# Fitting an antibody to a SnoaL-like domain protein

The starting design is an antibody Fv that lies across helices, strands and loops of its target, a SnoaL-like domain protein from an unclassified Amycolatopsis.

Target sequence: METVAEQFNARINAHDLTGLGRLMSDDHRFVDTGGNVVAGKRACLAAWSEFFVAFPEYRNVVDSVTTEGSRISITGHSICPGHPALEGPARWTAVISADELVAEWHVQQG

Starting design: VH: EVQLQESGPSLVKPSQTLSLTCSVTGDSLGSMFRSWIRKFPGNKLEYMGYIFSTNLIAYHPSLKSRISITRDTSKNQHYLQLSSVTTEDTATYYCANHSLEYWGEGTLVTVSA VL: DIVLTQSPATLSVTPGDSVSLSCRASQSVRSYLHWYQQKSHESPRLLIKYASTLESGIPSRFSGSGSGTDFTLSINSVETEDFGMYFCQQSYTDIMTFGGGTKLEIK

Predicted complex (target, then binder):
Amino acid sequence: METVAEQFNARINAHDLTGLGRLMSDDHRFVDTGGNVVAGKRACLAAWSEFFVAFPEYRNVVDSVTTEGSRISITGHSICPGHPALEGPARWTAVISADELVAEWHVQQG
Amino acid sequence: EVQLQESGPSLVKPSQTLSLTCSVTGDSLGSMFRSWIRKFPGNKLEYMGYIFSTNLIAYHPSLKSRISITRDTSKNQHYLQLSSVTTEDTATYYCANHSLEYWGEGTLVTVSA
Amino acid sequence: DIVLTQSPATLSVTPGDSVSLSCRASQSVRSYLHWYQQKSHESPRLLIKYASTLESGIPSRFSGSGSGTDFTLSINSVETEDFGMYFCQQSYTDIMTFGGGTKLEIK
Repeated sequence: METVAEQFNARINAHDLTGLGRLMSDDHRFVDTGGNVVAGKRACLAAWSEFFVAFPEYRNVVDSVTTEGSRISITGHSICPGHPALEGPARWTAVISADELVAEWHVQQG
Repeated sequence: EVQLQESGPSLVKPSQTLSLTCSVTGDSLGSMFRSWIRKFPGNKLEYMGYIFSTNLIAYHPSLKSRISITRDTSKNQHYLQLSSVTTEDTATYYCANHSLEYWGEGTLVTVSA
Repeated sequence: DIVLTQSPATLSVTPGDSVSLSCRASQSVRSYLHWYQQKSHESPRLLIKYASTLESGIPSRFSGSGSGTDFTLSINSVETEDFGMYFCQQSYTDIMTFGGGTKLEIK
């Protein structure tokens, strides 16, 4: 049985904008490894759209998943042949809303 | 009707830092990718690098020790800094989006003593 | 780095001729190969994206073909406005690379 965070990552790996949108709260936020924020579902989907066009082979490999309250952390690494800036160990933390949507997706260096 | 415009000095002395600004207008979706390209005398084009976020940056390997690409989303600008320039860095510098569909007009930077 | 080798270096033609420009990649770039025109004192202009898709506003006399390592830009019935430099560019890797260019000039 997959967590909402794992479902979200599966949509990232499928490059599925519609699926990502269904899992996002309206106030969804993306937080990068430097703490910069893209706020709002529409802006985040636009950023994912641009990212998938640029990196059609990007995917995340999950090693472990940890749940603590409304926070779900996934550790693993990213693969994108030809794009070493995108590869390597990573941690993804999802904040889950009361209605079981992803309110925040935070990428951290693994 | 995305428009990009480079600005900065046209002449830089060897060993100094070349600093350029790209100003972007007409980007209603707020594209995140920002890149720099240069064209050397003799028509050789070199992709210098891009920034997507503060920690998703890629640089040409030959420039990695000398280059910094940054951006200010509130001003819709991005910046190139190239340190320790030599006459071999004389080129026309362009800013562009990631898909290279939209290019700035280019600015010639001459590195000369 | 993926090296893009363009040939010929120079093509001298008369307006009305049809021409083909070659771009060969040192390894497969799939269809992530794009073509640009650059006239003197102008910025590069995107003509063809993803090997064969004509960019909006580009005349239909331009076309592209190929995949993997071998790509062709074709111009059917060259017009005087077409003279200039043509570059291929790959976007398969982080550090995109450009070919050395083909100069299309009047005979």

Numbering is sequential along each chain. Heavy-chain M32 and F33 rest on the target helix around A47 and E50, while CDR-H2 spans target D32, T33, N36, F51 and F55. Light-chain R30 pairs with target E57, and light-chain D94 hydrogen-bonds to the target loop around H83.

Nothing here is measured: the structures are predicted, and each mutation's effect is inferred from how a model rates the interface.

## Trial 1: heavy-chain S53->L / N55->Y

What happens when two small polar residues grow larger?

Prediction: Predicted affinity rises, and both mutations stay. Heavy-chain L53 keeps serine's contact with target D32 and also reaches F30. Heavy-chain Y55 gives up a hydrogen bond to target T33 but lies against both T33 and D32. Broader packing probably helps, though neither mutation can be credited separately.

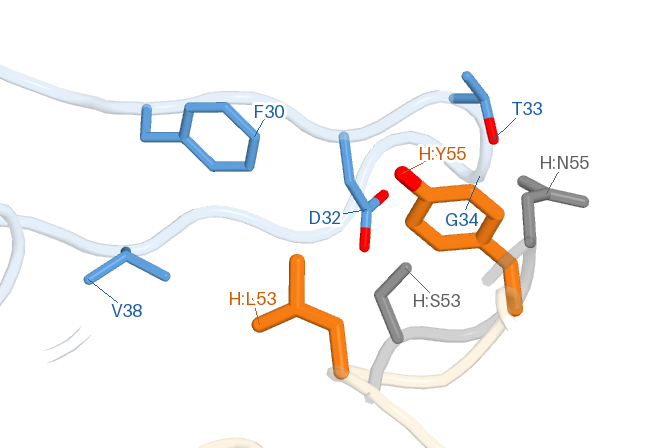
Heavy-chain S53->L / N55->Y near target F30, D32 and T33, with old side chains gray, new ones orange and target residues blue. The close-ups each come from a single predicted structure, whose polar contacts are dashed; some don't hold up in repeat predictions, and the text doesn't count them.

## Trial 2: heavy-chain M32->F

How does a ring compare with flexible methionine?

Prediction: The mutation is computed to be favorable and is kept. Phenylalanine retains the contacts with target V38 and A47 and the backbone hydrogen bond to E50, and adds A46. The small alanines plausibly leave a surface that a flat ring covers well.

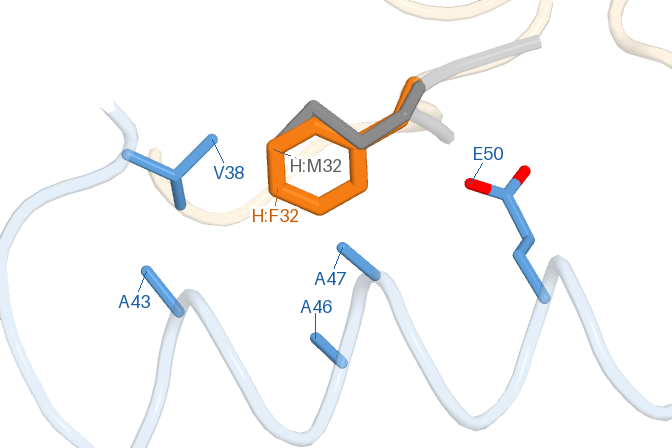
Heavy-chain M32->F beside target V38, A46, A47 and E50.

## Trial 3: heavy-chain F32->L / F52->Y, light-chain R30->P

What follows from trading a ring for leucine, adding a hydroxyl and removing a charge?

Prediction: Predicted affinity falls below that of the best design so far. Heavy-chain L32 loses target V38 and A46, while heavy-chain Y52 still meets target F51. Light-chain P30 forfeits the salt bridge to target E57. This trial cannot apportion the cost.

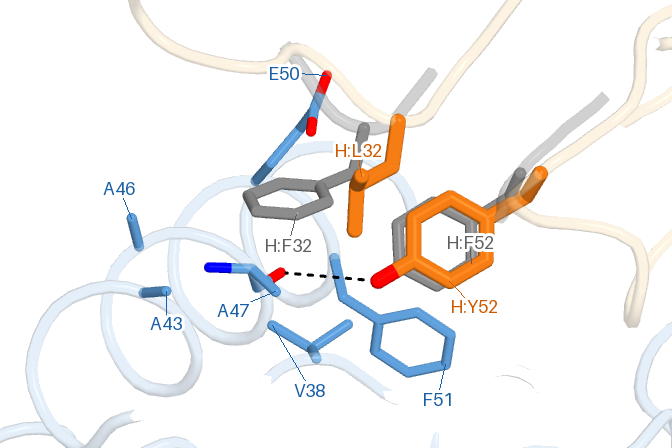
Heavy-chain F32->L / F52->Y with target V38, A46, A47 and F51.

## Trial 4: light-chain R30->P

What does the proline do alone?

Prediction: It is predicted to be tolerated, though it is not adopted. The salt bridge to target E57 disappears at little apparent cost, which suggests that the heavy-chain mutations drive the previous decline.

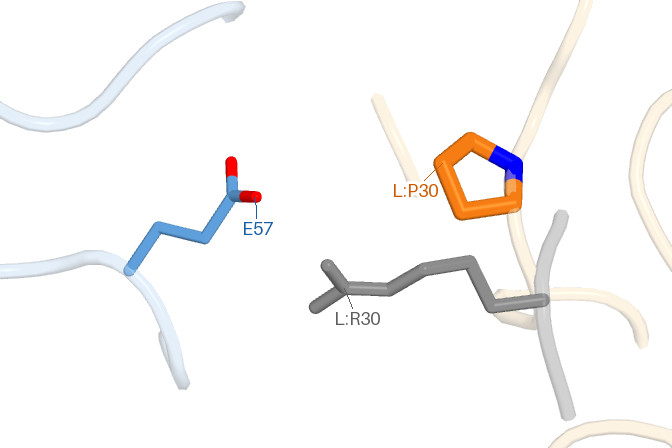
Light-chain R30->P and target E57.

## Trial 5: heavy-chain Y50->N, light-chain Y32->N

How do two asparagines fare in place of tyrosines?

Prediction: The pair is computed to be unfavorable. Heavy-chain position 50 loses target F55, and light-chain position 32 loses target P56. Heavy-chain L56 also parts from target A85 and L86. Asparagine is probably too short and polar to replace a ring against nonpolar partners.

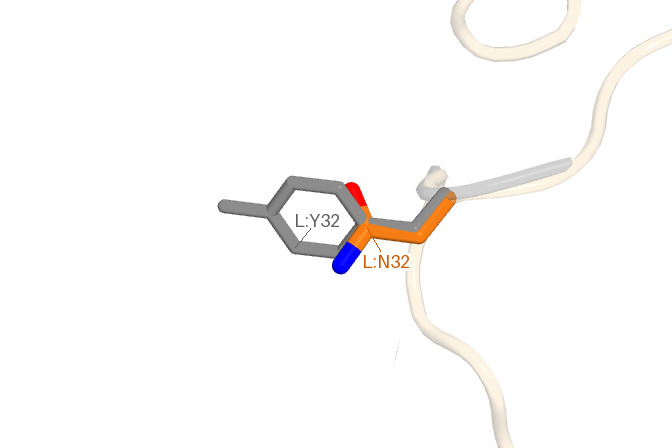
Light-chain Y32->N, with the old binder laid onto the new pose and no target residue near enough to draw.

## Trial 6: heavy-chain F52->M / Y55->N

What if two CDR-H2 rings become methionine and asparagine?

Prediction: The variant is inferior by the score. Heavy-chain M52 meets target F55 instead of F51. Heavy-chain N55 merely grazes target N36, where tyrosine covers D32 and T33. Losing either ring could be responsible.

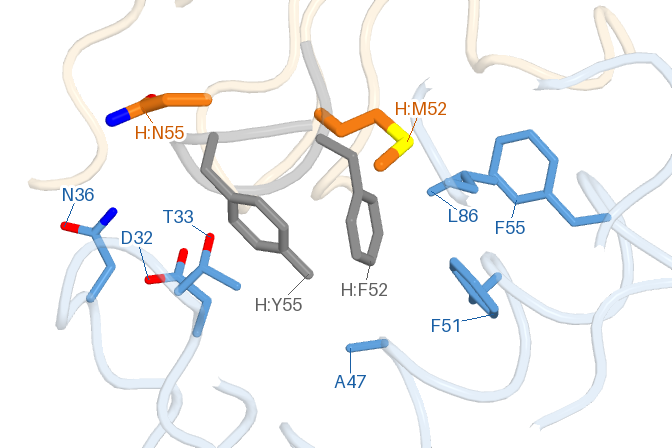
Heavy-chain F52->M / Y55->N among target D32, T33, N36, F51 and F55.

## Trial 7: heavy-chain F32->Y / T54->N / S99->A

What do three modest substitutions add up to?

Prediction: Predicted affinity holds about level, and none is kept. Heavy-chain Y32 still covers target A46 and A47, exchanging V38 for packing against E50. Heavy-chain N54 touches target N36 without threonine's hydrogen bond. Heavy-chain position 99 has no stable contact either way.

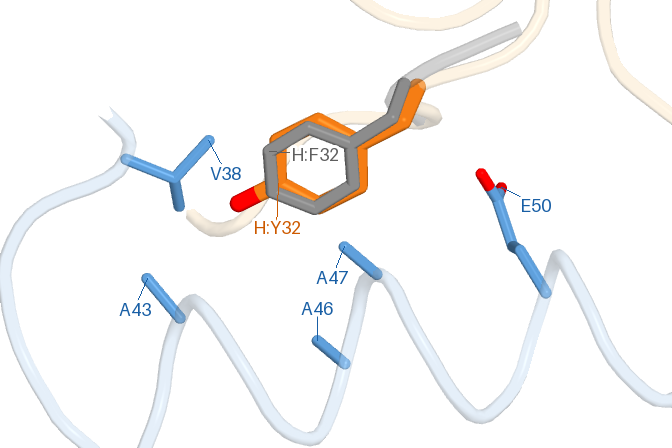
Heavy-chain F32->Y with target V38, A46, A47 and E50.

## Trial 8: heavy-chain F52->L / L56->V, light-chain T93->S

How does the interface respond to three smaller side chains?

Prediction: The set is predicted to be damaging. Heavy-chain L52 still reaches target F51, and light-chain position 93 stays marginal. Heavy-chain V56, however, loses target F55, A85 and L86, so valine may be too short for this hydrophobic patch. Hydrogen bonds to target E50 and H83 also vanish elsewhere.

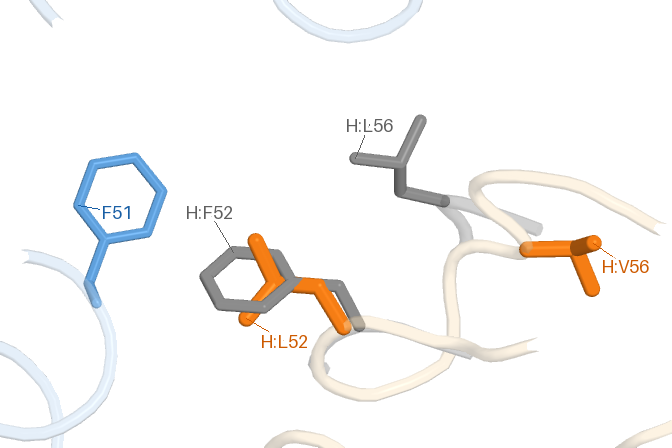
Heavy-chain F52->L / L56->V and target F51, with the old binder laid onto the new pose.

## Trial 9: heavy-chain F32->G / L53->S / Y55->F

What comes of glycine, serine and phenylalanine at these positions?

Prediction: Predicted affinity falls sharply. The binder can no longer be placed reliably, so its new contacts are unknown. Glycine removes the ring covering target V38, A46 and A47, and serine replaces the leucine against target F30, plausibly weakening both patches at once.

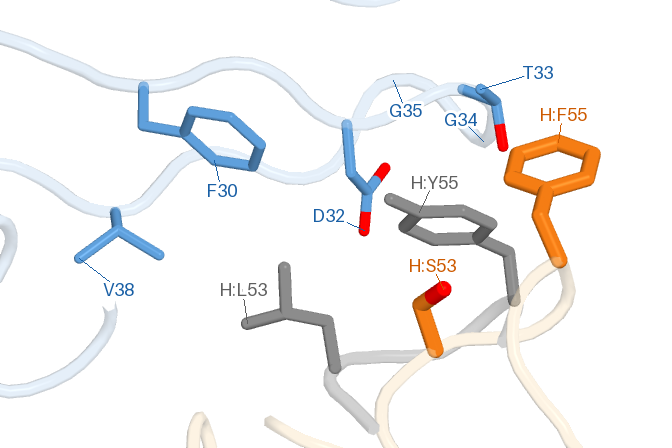
Heavy-chain L53->S / Y55->F laid onto the earlier design's pose, near target F30, D32 and T33.

## Trial 10: heavy-chain Y55->R

How does a positive charge compare with tyrosine here?

Prediction: The mutation is computed to be about neutral, and tyrosine stays. Arginine rests on target G34 instead of D32 and T33, suggesting that this position does not require a ring.

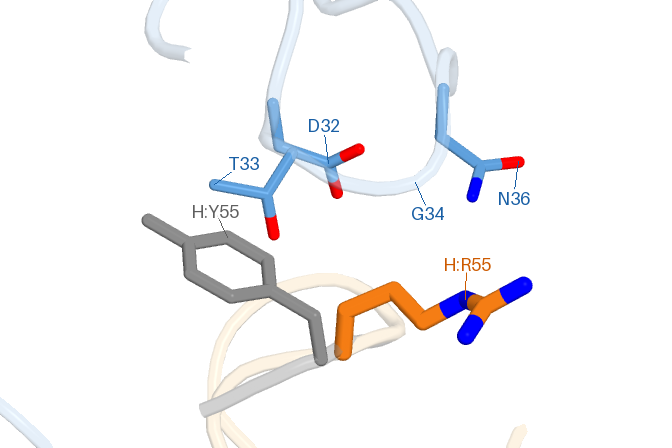
Heavy-chain Y55->R beside target D32, T33 and G34.

## Trial 11: heavy-chain L53->R / Y55->S, light-chain D94->N

What if the binder gains a base, sheds a ring and neutralizes an acid?

Prediction: The combination is computed to be strongly unfavorable, and no trustworthy arrangement emerges. Arginine may suit hydrophobic target F30 poorly, serine offers target D32 and T33 little surface, and asparagine could alter the hydrogen bonding to target H83. These explanations cannot be separated.

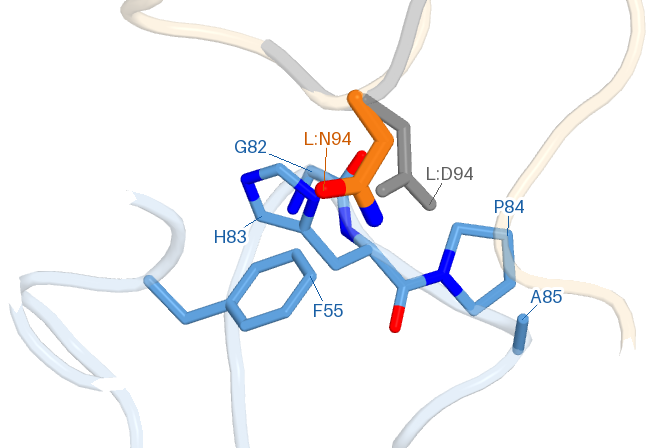
Light-chain D94->N laid onto the earlier design's pose, near target G82, H83 and A85.

## Trial 12: heavy-chain F32->L / F33->H

What happens when neighboring phenylalanines become leucine and histidine?

Prediction: Predicted affinity falls. Heavy-chain L32 again loses target V38 and A46, now along with its backbone hydrogen bond to E50. Heavy-chain H33 hydrogen-bonds to target E50 but leaves A54 and F55. A new salt bridge between heavy-chain D27 and target R42 apparently does not compensate.

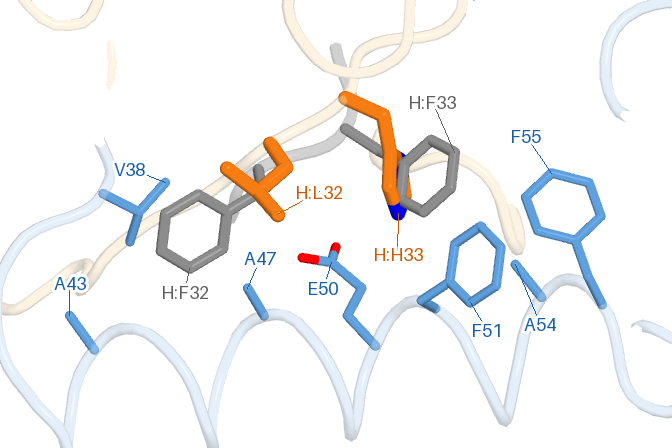
Heavy-chain F32->L / F33->H with target V38, E50, A54 and F55.

## Trial 13: heavy-chain I57->F

What does extra bulk do at the interface's edge?

Prediction: The variant is about equal by the score and is set aside. Both residues only brush target A85, so the ring seems to find nothing more to cover.

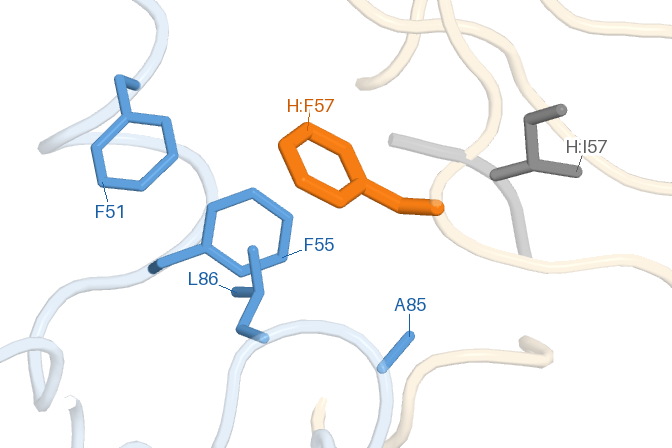
Heavy-chain I57->F with target F51, F55, A85 and L86.

## Trial 14: heavy-chain G30->K, light-chain Y92->N / T93->I

What comes of changing three peripheral residues?

Prediction: The trio is predicted to be advantageous and gives the best design so far. Light-chain I93 settles against target G82, whereas threonine only skims H83. Light-chain N92 and heavy-chain K30 remain marginal, and target V38 switches partners from heavy-chain F32 to L53. The isoleucine contact may contribute, but it is not tested alone.

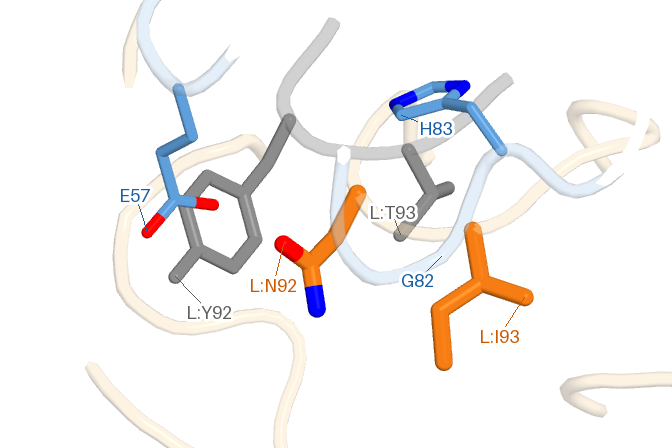
Light-chain Y92->N / T93->I near target E57, G82 and H83.

## Trial 15: heavy-chain F33->D

How does an acid fare in place of this ring?

Prediction: Predicted affinity rises greatly, and the mutation is kept. Packing against target E50, A54 and F55 disappears, and aspartate sits near the like-charged E50, which would normally repel it. These local contacts do not explain the gain. Heavy-chain L29 now meets target A46, and heavy-chain F32 adds packing against target V38 and E50, so the loop may settle more closely.

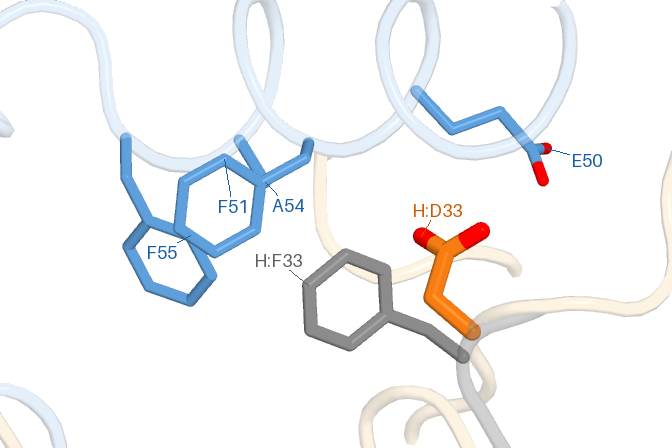
Heavy-chain F33->D with target E50, F51, A54 and F55.

## The final design

The best design overall comes from trial 15 and is far superior to the start by the score. It carries heavy-chain G30->K / M32->F / F33->D / S53->L / N55->Y and light-chain Y92->N / T93->I.

Final sequence: VH: EVQLQESGPSLVKPSQTLSLTCSVTGDSLKSFDRSWIRKFPGNKLEYMGYIFLTYLIAYHPSLKSRISITRDTSKNQHYLQLSSVTTEDTATYYCANHSLEYWGEGTLVTVSA VL: DIVLTQSPATLSVTPGDSVSLSCRASQSVRSYLHWYQQKSHESPRLLIKYASTLESGIPSRFSGSGSGTDFTLSINSVETEDFGMYFCQQSNIDIMTFGGGTKLEIK

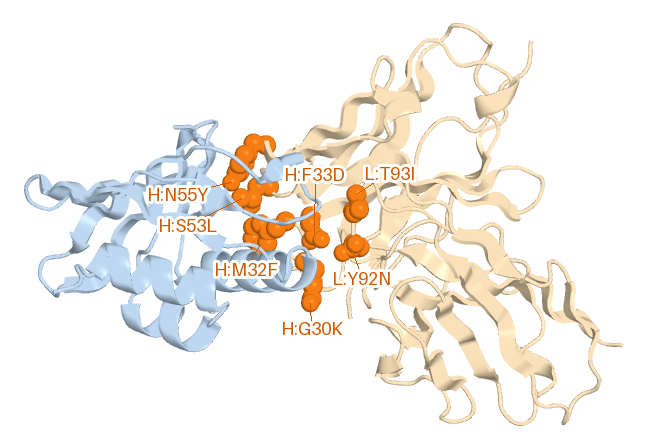
The final complex, with the target pale blue, the binder pale orange and side chains that differ from the start as orange spheres.

## What this target wants

The predictions favor an aromatic ring at heavy-chain 32, over target A46 and A47, and aspartate rather than phenylalanine at heavy-chain 33. In CDR-H2 they favor leucine at 53 against target F30, together with a large residue at 55, either tyrosine or arginine.

They also support keeping heavy-chain Y50, F52 and L56 against hydrophobic target F55, F51 and L86, light-chain Y32 against target P56, and light-chain D94 hydrogen-bonded to target H83, although this evidence comes from combined mutations. The salt bridge to target E57 appears dispensable.

The changes to avoid, by these predictions, are those that shrink several packing residues together, or that combine a charge at heavy-chain 53 with the loss of heavy-chain Y55 and light-chain D94.